# An Antibody Fv at the Surface of RecU

The starting design was an antibody Fv modeled against the Holliday junction resolvase RecU. All structures and binding effects described here were predicted by computation, not measured in a laboratory.

Target: MIHRNRGQAFEHLINISNQMYKNARIAVMNKRPTPIKVLKTDKFGKIKESCWEAKSTVDYDGVYRGYAVCFEAKSVDVETRFDLKNIAAHQIDYLELAEKMGAICFFLIEFRKEKTIFLAPFSFIKEYVAAANAGGSKSIPRAVFNDRAYLVKSTNRALVDYIQCIDENILVG

Starting design: VH: EVQLQQSGPELVKPGASVKISCKASGYGSTGYAMNWMKQSPEKSLEWIGEIDPGNGKTTDNQKFKAKATLTVDKSSSTAYMQLKSLTSEDSAVYYCARLDDGYWGQGTSVTVSS VL: DIVLTQSPASLAVSLGQRATISCRASESVEYYGNSLIQWYQQKPGQPPKVLIYAVKYLNSGVPARFSGSGSGTDFSLNIHPVEEDDIAMYFCQQFSDYPVTFGGGTKLEIK

The two are predicted to dock like this:
Amino acid sequence: MIHRNRGQAFEHLINISNQMYKNARIAVMNKRPTPIKVLKTDKFGKIKESCWEAKSTVDYDGVYRGYAVCFEAKSVDVETRFDLKNIAAHQIDYLELAEKMGAICFFLIEFRKEKTIFLAPFSFIKEYVAAANAGGSKSIPRAVFNDRAYLVKSTNRALVDYIQCIDENILVG
Amino acid sequence: EVQLQQSGPELVKPGASVKISCKASGYGSTGYAMNWMKQSPEKSLEWIGEIDPGNGKTTDNQKFKAKATLTVDKSSSTAYMQLKSLTSEDSAVYYCARLDDGYWGQGTSVTVSS
Amino acid sequence: DIVLTQSPASLAVSLGQRATISCRASESVEYYGNSLIQWYQQKPGQPPKVLIYAVKYLNSGVPARFSGSGSGTDFSLNIHPVEEDDIAMYFCQQFSDYPVTFGGGTKLEIK
Repeated sequence: MIHRNRGQAFEHLINISNQMYKNARIAVMNKRPTPIKVLKTDKFGKIKESCWEAKSTVDYDGVYRGYAVCFEAKSVDVETRFDLKNIAAHQIDYLELAEKMGAICFFLIEFRKEKTIFLAPFSFIKEYVAAANAGGSKSIPRAVFNDRAYLVKSTNRALVDYIQCIDENILVG
Repeated sequence: EVQLQQSGPELVKPGASVKISCKASGYGSTGYAMNWMKQSPEKSLEWIGEIDPGNGKTTDNQKFKAKATLTVDKSSSTAYMQLKSLTSEDSAVYYCARLDDGYWGQGTSVTVSS
Repeated sequence: DIVLTQSPASLAVSLGQRATISCRASESVEYYGNSLIQWYQQKPGQPPKVLIYAVKYLNSGVPARFSGSGSGTDFSLNIHPVEEDDIAMYFCQQFSDYPVTFGGGTKLEIK
């Protein structure tokens, strides 16, 4: 049970929040299917054996106020840091391309034990990934999120109101 | 808007198998899990399991693990549930649904008759 | 498994009055101060229709005379004023933990 209790409720909160945004005509946010890794095919090219490639998260994208929005959701138990191994390389590649095309890109990161959710801009995450690739730290200290990320709250508009974070911190105007 | 279209009613003999389809159409999310429910004549709803439409990963209710097999055909946006070794106790209406955004199929009546 | 117990099993209410349906969970369905309880209406021969997400948030197109409340393990669906179109079965459902479970249902009738 790869996703049994870990992140299931967090994903449901995001999915309900996206439905609430759609119902209020605020934004349209879609969940993308979880990609698979093909291990074996039959002689007709049909997938015969596969495994999960993105086992702990799902991809979301949509439109808000004319902007493309792309994000990943991550849920972690570690209290002191966010390990960069929680992010697959294809997630970085996708978000980097989308950001270059003008999309609002971020991670929603749940720290389960303290029961907090942060919107972490992709630009912030990208800095740490680049440093790790150059031989630096392979994690982001939890305290850094207080300065570089935005606390996400539950509101009457959404259970995980990440759009409030976008309005207050990303789309200042 | 999303629509979930299920295959038609099944009248089958004990011991047989049936395969119920659920085709998704319309616009919106394609990554929400497809859930399957059994509703017996007493109107109780029971969750059979869910399947991820992208990778085919299932989460099954242990009660139905030996009875039901969930699959997807991503190219046709169709989920399937196969029920095997049917008995009269399997006679029910079966629903597919996306519980996260509230879309339900119209239901498929299965009647197991000797 | 999280057991959802609905009461009453059947309810007869005069037009214009209030109907209240209770759903009690055997353990907490809460996550970050939000309870993952949904309410459904099912008319004969039809699939269930979601009325309310997460205790109290009305789905699109659901009349404001439907409302939900509750916390912890105790939740309620209210219909006020009751109209003839409200004759149906009503179910609560949780998906905070596997397996997903439903309440036993409440039949609403007009007296």

Residues are numbered sequentially along each chain. The Fv straddled the target helix running from Q8 to N23. On one side, heavy-chain S29, T30 and G31 in CDR-H1 hydrogen-bonded to the target strand at N30 and K31. On the other, light-chain Y31 and Y32 lay against target L13 and E110. Each candidate was built on the best design so far, called the template, and compared with it.

## The strand edge and the central helix

The first candidate carried heavy-chain S29T+Y32G. The serine had hydrogen-bonded to target N30 and K31, and the tyrosine had rested against N15 and K31. The modeled complex suggested looser binding. The Fv shifted, the threonine found no lasting partner, and the glycine only grazed target K31. Either loss could have unsettled CDR-H1.

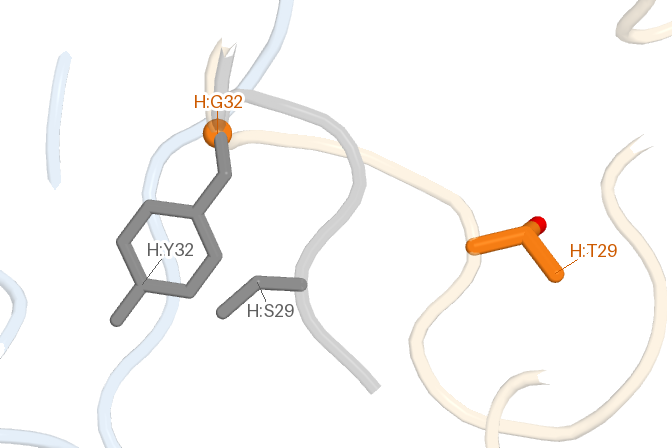
Heavy-chain S29T+Y32G is shown with the old binder overlaid on the new pose, old side chains gray and new ones orange; target residues, blue elsewhere, are too distant to appear. Only one of the repeated predictions is pictured each time, with dashes for its possible hydrogen bonds; only those that persist from model to model count as bonds in the text.

Light-chain S60L+F95N replaced a serine that skimmed target N23 and a phenylalanine lying on H12 and I16. What the pair did, in the prediction, was leave binding about as it was. The leucine packed against target N23, while the asparagine kept only H12. Gains and losses may have cancelled, and the template was retained.

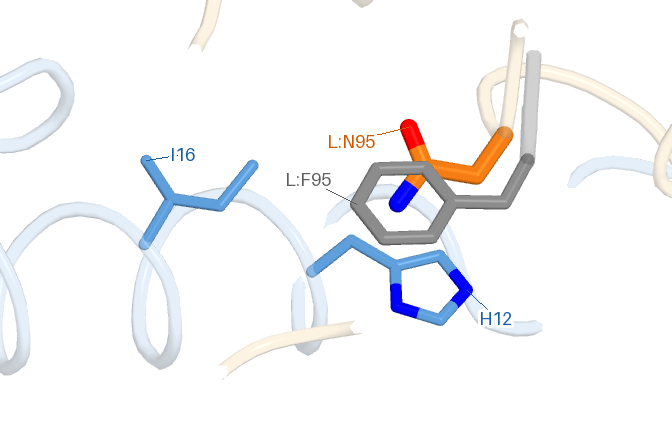
Light-chain F95N is shown with target H12 and I16.

Heavy-chain Y103V + light-chain F95I changed the same phenylalanine and a tyrosine that scarcely reached target K22. Under this variant, interaction was predicted to be favored, and it became the template. The valine made no stable contact, the isoleucine touched target H12, and light-chain S28 and D97 engaged target R6. Isoleucine may have suited the helix, but asparagine had made similar contacts, so these did not explain the gain.

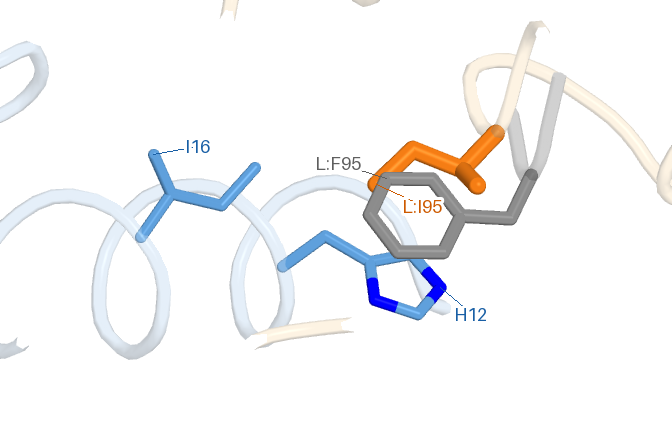
Light-chain F95I is shown with target H12 and I16.

## The hydrophobic patch and the CDR-H2 contact

Next came heavy-chain N55T + light-chain Y32F+S96N. The asparagine had shared a backbone hydrogen bond with target T34, the tyrosine had bonded to E110 while covering L13 and I117, and the serine had bonded to R6. The predicted hold was tighter, and all three substitutions were carried forward. The threonine met target T34 and I36, while the new asparagine made little contact. The phenylalanine left target E110 and reached S154 and V160. Shedding the hydroxyl plausibly let the ring settle among nonpolar side chains, though its contribution was not isolated.

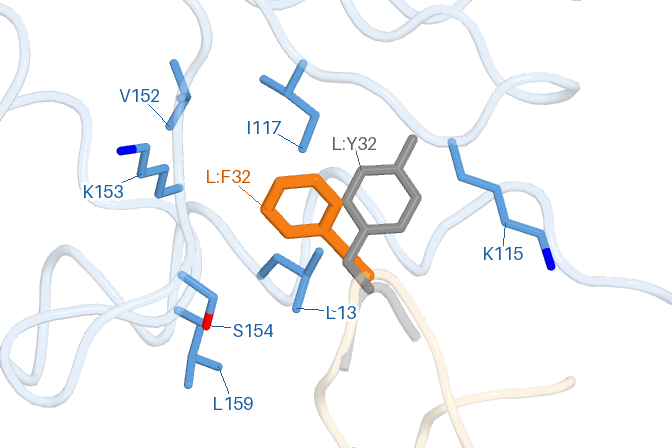
Light-chain Y32F is shown among target L13, K115, I117, S154 and L159.

Heavy-chain G54H + light-chain Y31H altered a glycine at the fringe of target P33 to P35 and a tyrosine that covered A9, F10 and L13 and hydrogen-bonded to E110. Modeling suggested essentially unchanged binding, so the template stayed. The heavy-chain histidine touched target P33. The light-chain histidine lost target F10 but kept the E110 bond, so another polar ring could apparently serve.

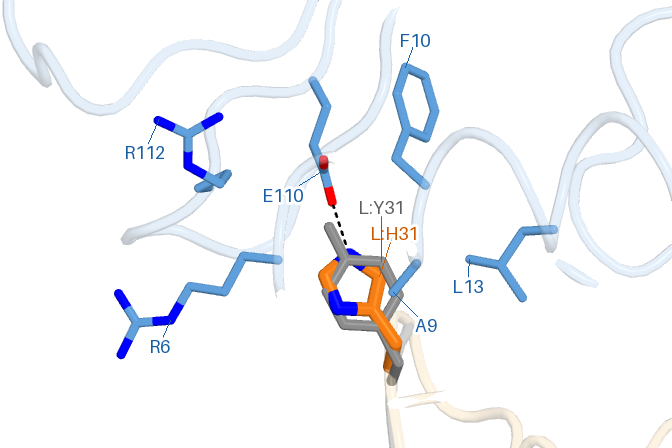
Light-chain Y31H is shown with target A9, F10, L13 and E110.

## The heavy-chain hydrogen bonds

Heavy-chain Y27H+S29L + light-chain I95K replaced a tyrosine with no regular target partner, the serine bonded to target N30 and K31, and the isoleucine on H12. What they did was reduce predicted binding sharply. Neither new heavy-chain residue engaged the target, heavy-chain T30 lost target K31 and P33, and the lysine moved to I16. Leucine lacks serine's hydroxyl and probably disrupted the strand pairing, although the new charge may also have hurt.

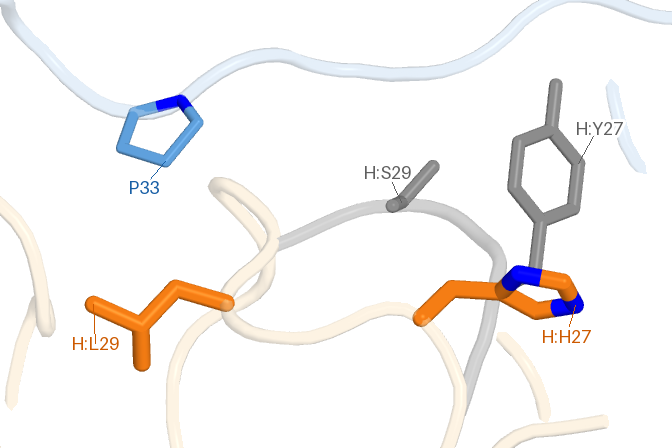
Heavy-chain Y27H+S29L is shown near target P33, with the old binder overlaid on the new pose.

In heavy-chain T30S+G31I + light-chain Y31F, both original heavy-chain residues had paired with the backbone of target K31, and the tyrosine had bonded to E110. Interaction was predicted to be strongly disfavored. The pose shifted, the new serine turned to target T34 and W52, and heavy-chain S29 lost target N30. The isoleucine, against target K31 and P33, may have crowded a site suited to glycine, while the phenylalanine could not hydrogen-bond to E110.

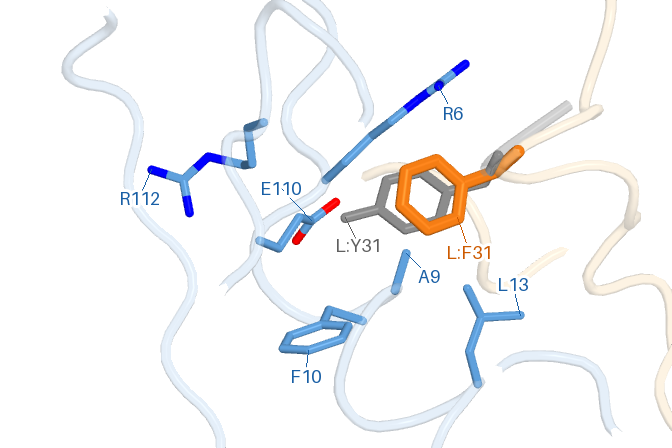
Light-chain Y31F is shown with target R6, A9, L13 and E110.

Heavy-chain Y27S+D100L removed the noncontacting tyrosine and an aspartate hydrogen-bonded to target H12 and N15. The computed hold was far looser. Leucine lay against target E11, H12 and N15 without those bonds, the Fv moved, and heavy-chain S29 left target N30. Nonpolar packing seemed a poor replacement for hydrogen-bond acceptors here.

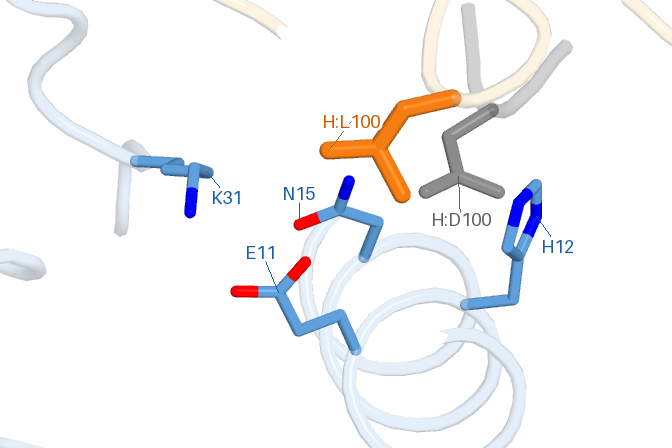
Heavy-chain D100L is shown with target E11, H12, N15 and K31, the old binder overlaid on the new pose.

Heavy-chain D101R + light-chain N59Q changed an aspartate that brushed target Q19 and an asparagine bonded to N23. The model suggested that the pair loosened binding. Glutamine preserved the bond to target N23, and arginine gained one to Q19 but approached the positively charged K22. That repulsion, or the accompanying separation of heavy-chain S29 from target N30, probably outweighed the new bond.

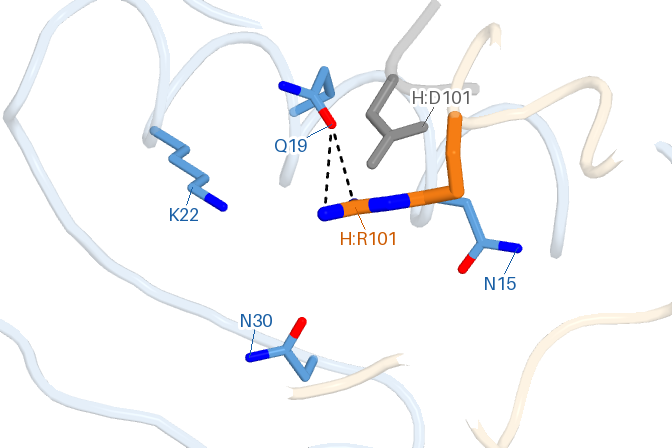
Heavy-chain D101R is shown with target N15, Q19, K22 and N30.

## The light chain along the helix

Light-chain Y31F+Y57E+Y98L replaced three tyrosines. The first had bonded to target E110, the second had covered M20, N156 and L159, and the third had touched N5 and bonded to Q8. What this did was reduce predicted binding. Both hydrogen bonds disappeared, and the glutamate kept only target M20. A charge likely suited that largely nonpolar surface poorly, but the three effects could not be separated.

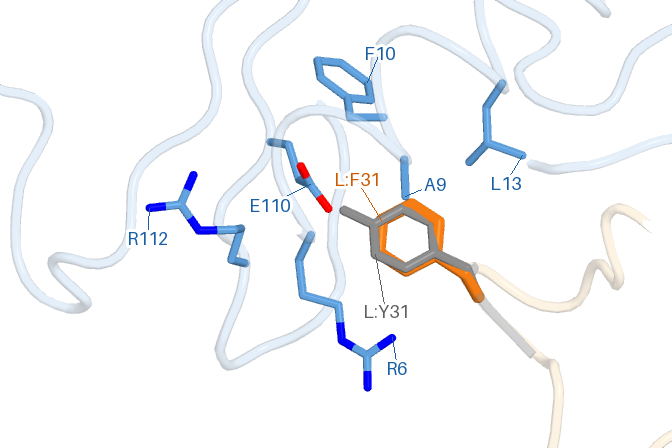
Light-chain Y31F is shown beside target A9, F10, L13 and E110.

Light-chain N96L+Y98R exchanged an asparagine in marginal contact with target N5 and A9, along with the tyrosine at N5 and Q8. Under this variant, interaction was expected to be favored, and it became the template. The leucine packed against target R6. The arginine retained target N5 and Q8, paired its backbone with N5 and hydrogen-bonded to H12. Its long polar side chain could offer bonding that leucine at that position could not, though either substitution might have supplied the gain.

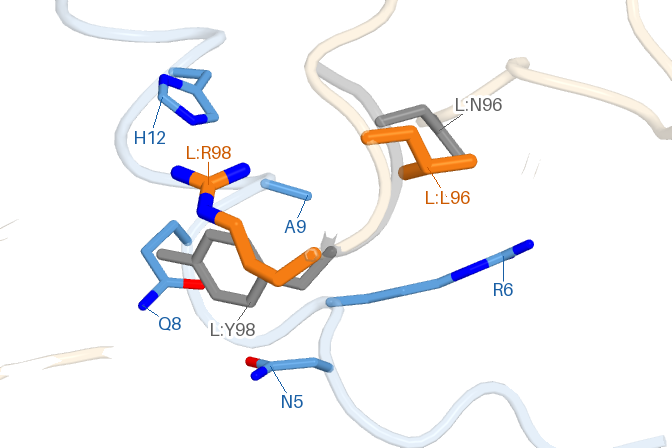
Light-chain N96L+Y98R is shown with target N5, R6, Q8, A9 and H12.

Heavy-chain D52E + light-chain Y53F involved an aspartate that hardly met target T34 and a tyrosine resting on I16 and Q19. The predicted hold was neither clearly tighter nor looser, and the template remained. Phenylalanine kept the same partners, suggesting a dispensable hydroxyl. The glutamate approached the like-charged target E11, a cost perhaps offset by a new bond from heavy-chain T59 to target Q8.

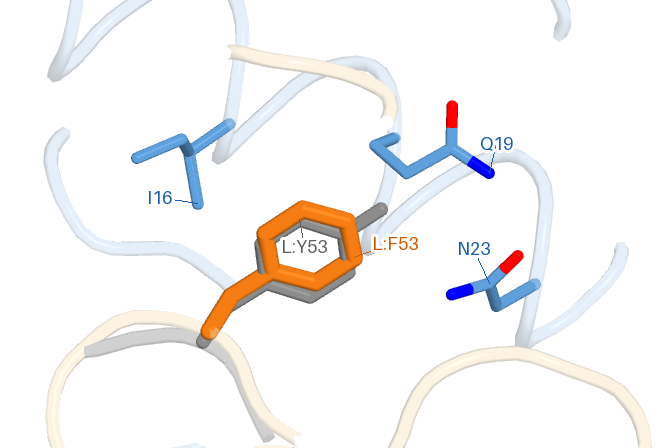
Light-chain Y53F is shown with target I16, Q19 and N23.

## The two flanks of the helix

Heavy-chain Y27F+G31S changed the noncontacting tyrosine and the glycine paired with target K31. The modeled complex indicated looser binding. The serine bonded to the backbone of target R32 instead, and heavy-chain S29 lost its bonds to target N30. As with isoleucine, adding a side chain at this glycine appeared to disturb the loop.

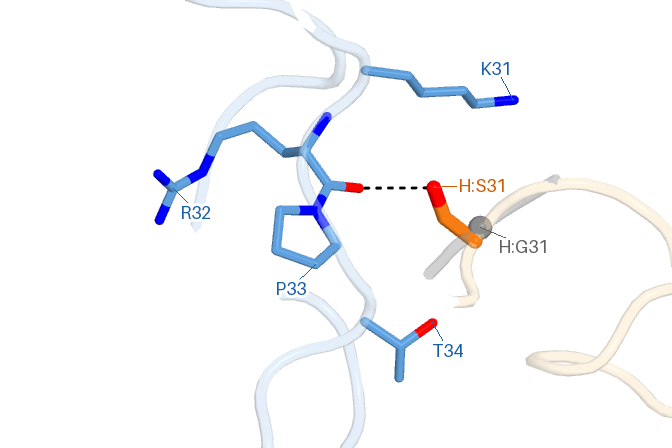
Heavy-chain G31S is shown with target K31 through T34, the old binder overlaid on the new pose.

In heavy-chain G54S+D101E + light-chain F32L, the glycine had skirted target P33 and T34, the aspartate had grazed Q19, and the phenylalanine had spanned the patch from L13 to V160. What the combination did was weaken predicted binding. The serine bonded to target T34 and the glutamate stayed peripheral, but the leucine lost T116, S154 and V160. Reduced coverage may have mattered, as may the renewed loss of target N30 by heavy-chain S29.

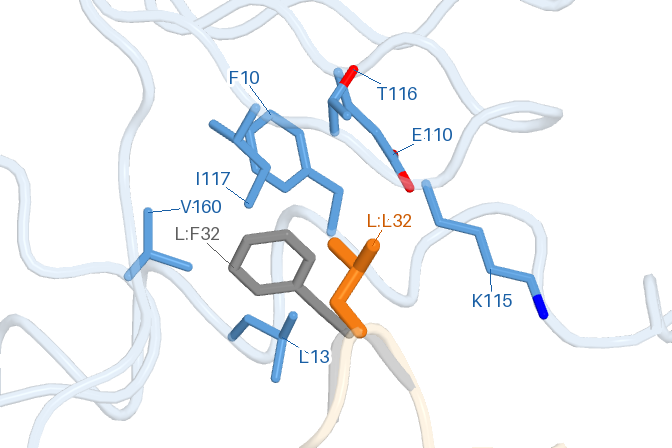
Light-chain F32L is shown with target L13, E110, K115, I117 and V160.

Heavy-chain T55N + light-chain Y31F reverted the threonine on target T34 and altered the tyrosine bonded to E110. Interaction was predicted to be disfavored. The asparagine recovered its backbone bond to target T34, and the phenylalanine kept the ring's packing without the E110 bond. Every candidate with light-chain Y31F had fared worse, whereas histidine was tolerated. This pointed to the hydrogen bond, although the substitution was never tested alone.

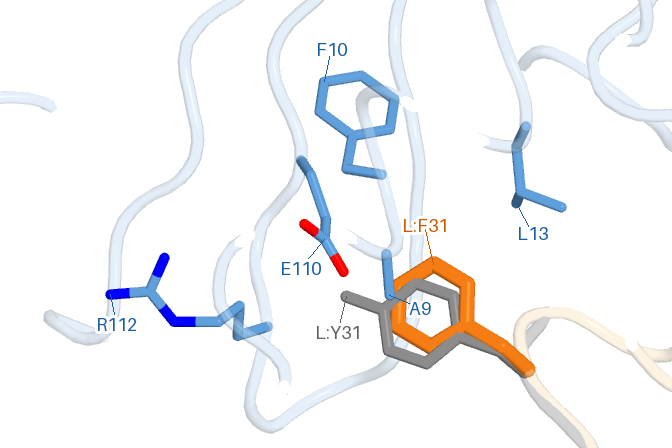
Light-chain Y31F is shown with target A9, F10, L13, E110 and R112.

Heavy-chain S29A+T30L+D100S replaced the serine and threonine bonded to the target strand and the aspartate bonded to target H12 and N15. The computed hold was much looser. The alanine disengaged, the leucine only skimmed target P33, and the new serine merely touched N15. Heavy-chain G31 also lost target K31, so the likely cause was weakened anchoring on both strand and helix.

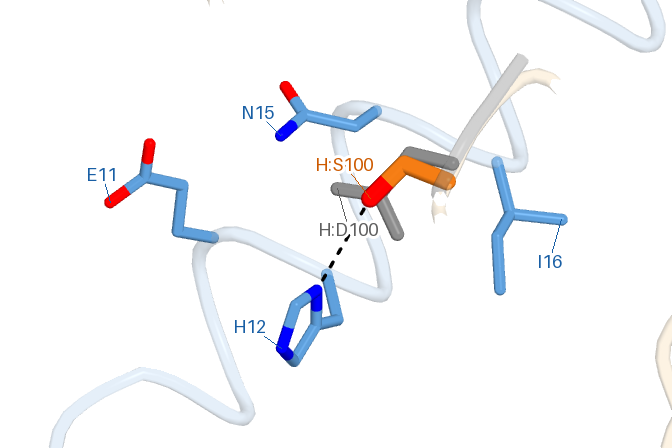
Heavy-chain D100S is shown with target E11, H12, N15 and I16.

## The whole interface

The best design combined heavy-chain N55T+Y103V with light-chain Y32F+F95I+S96L+Y98R. It was predicted to bind far better than the starting Fv, with a confidently modeled interface.

Final design: VH: EVQLQQSGPELVKPGASVKISCKASGYGSTGYAMNWMKQSPEKSLEWIGEIDPGTGKTTDNQKFKAKATLTVDKSSSTAYMQLKSLTSEDSAVYYCARLDDGVWGQGTSVTVSS VL: DIVLTQSPASLAVSLGQRATISCRASESVEYFGNSLIQWYQQKPGQPPKVLIYAVKYLNSGVPARFSGSGSGTDFSLNIHPVEEDDIAMYFCQQILDRPVTFGGGTKLEIK

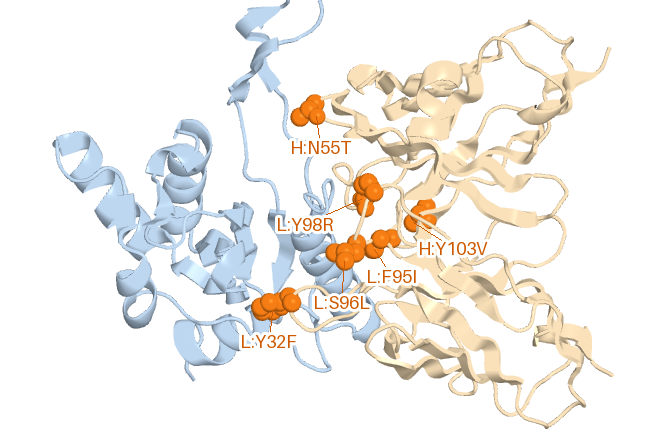
The final complex is shown with the target pale blue, the binder pale orange and side chains differing from the start as orange spheres.

On the heavy chain, the predictions favored preserving S29, T30 and G31, small residues that hydrogen-bonded to the target strand, and D100, an acceptor for target H12 and N15. Every candidate that separated heavy-chain S29 from target N30 fared worse, even when its substitutions lay elsewhere.

On the light chain, they favored a hydrogen-bonding ring at position 31 for target E110, a nonpolar ring at 32 for the patch around target L13, and tyrosine at 57 over target M20 and L159. In CDR-L3, they favored aliphatic residues at 95 and 96 with arginine at 98.

Because substitutions came in groups, these preferences remained inferences. The predictions argued against added bulk at heavy-chain 29 to 31, positive charge beside target K22, and giving up the hydrogen bonds to target H12, N15 and E110.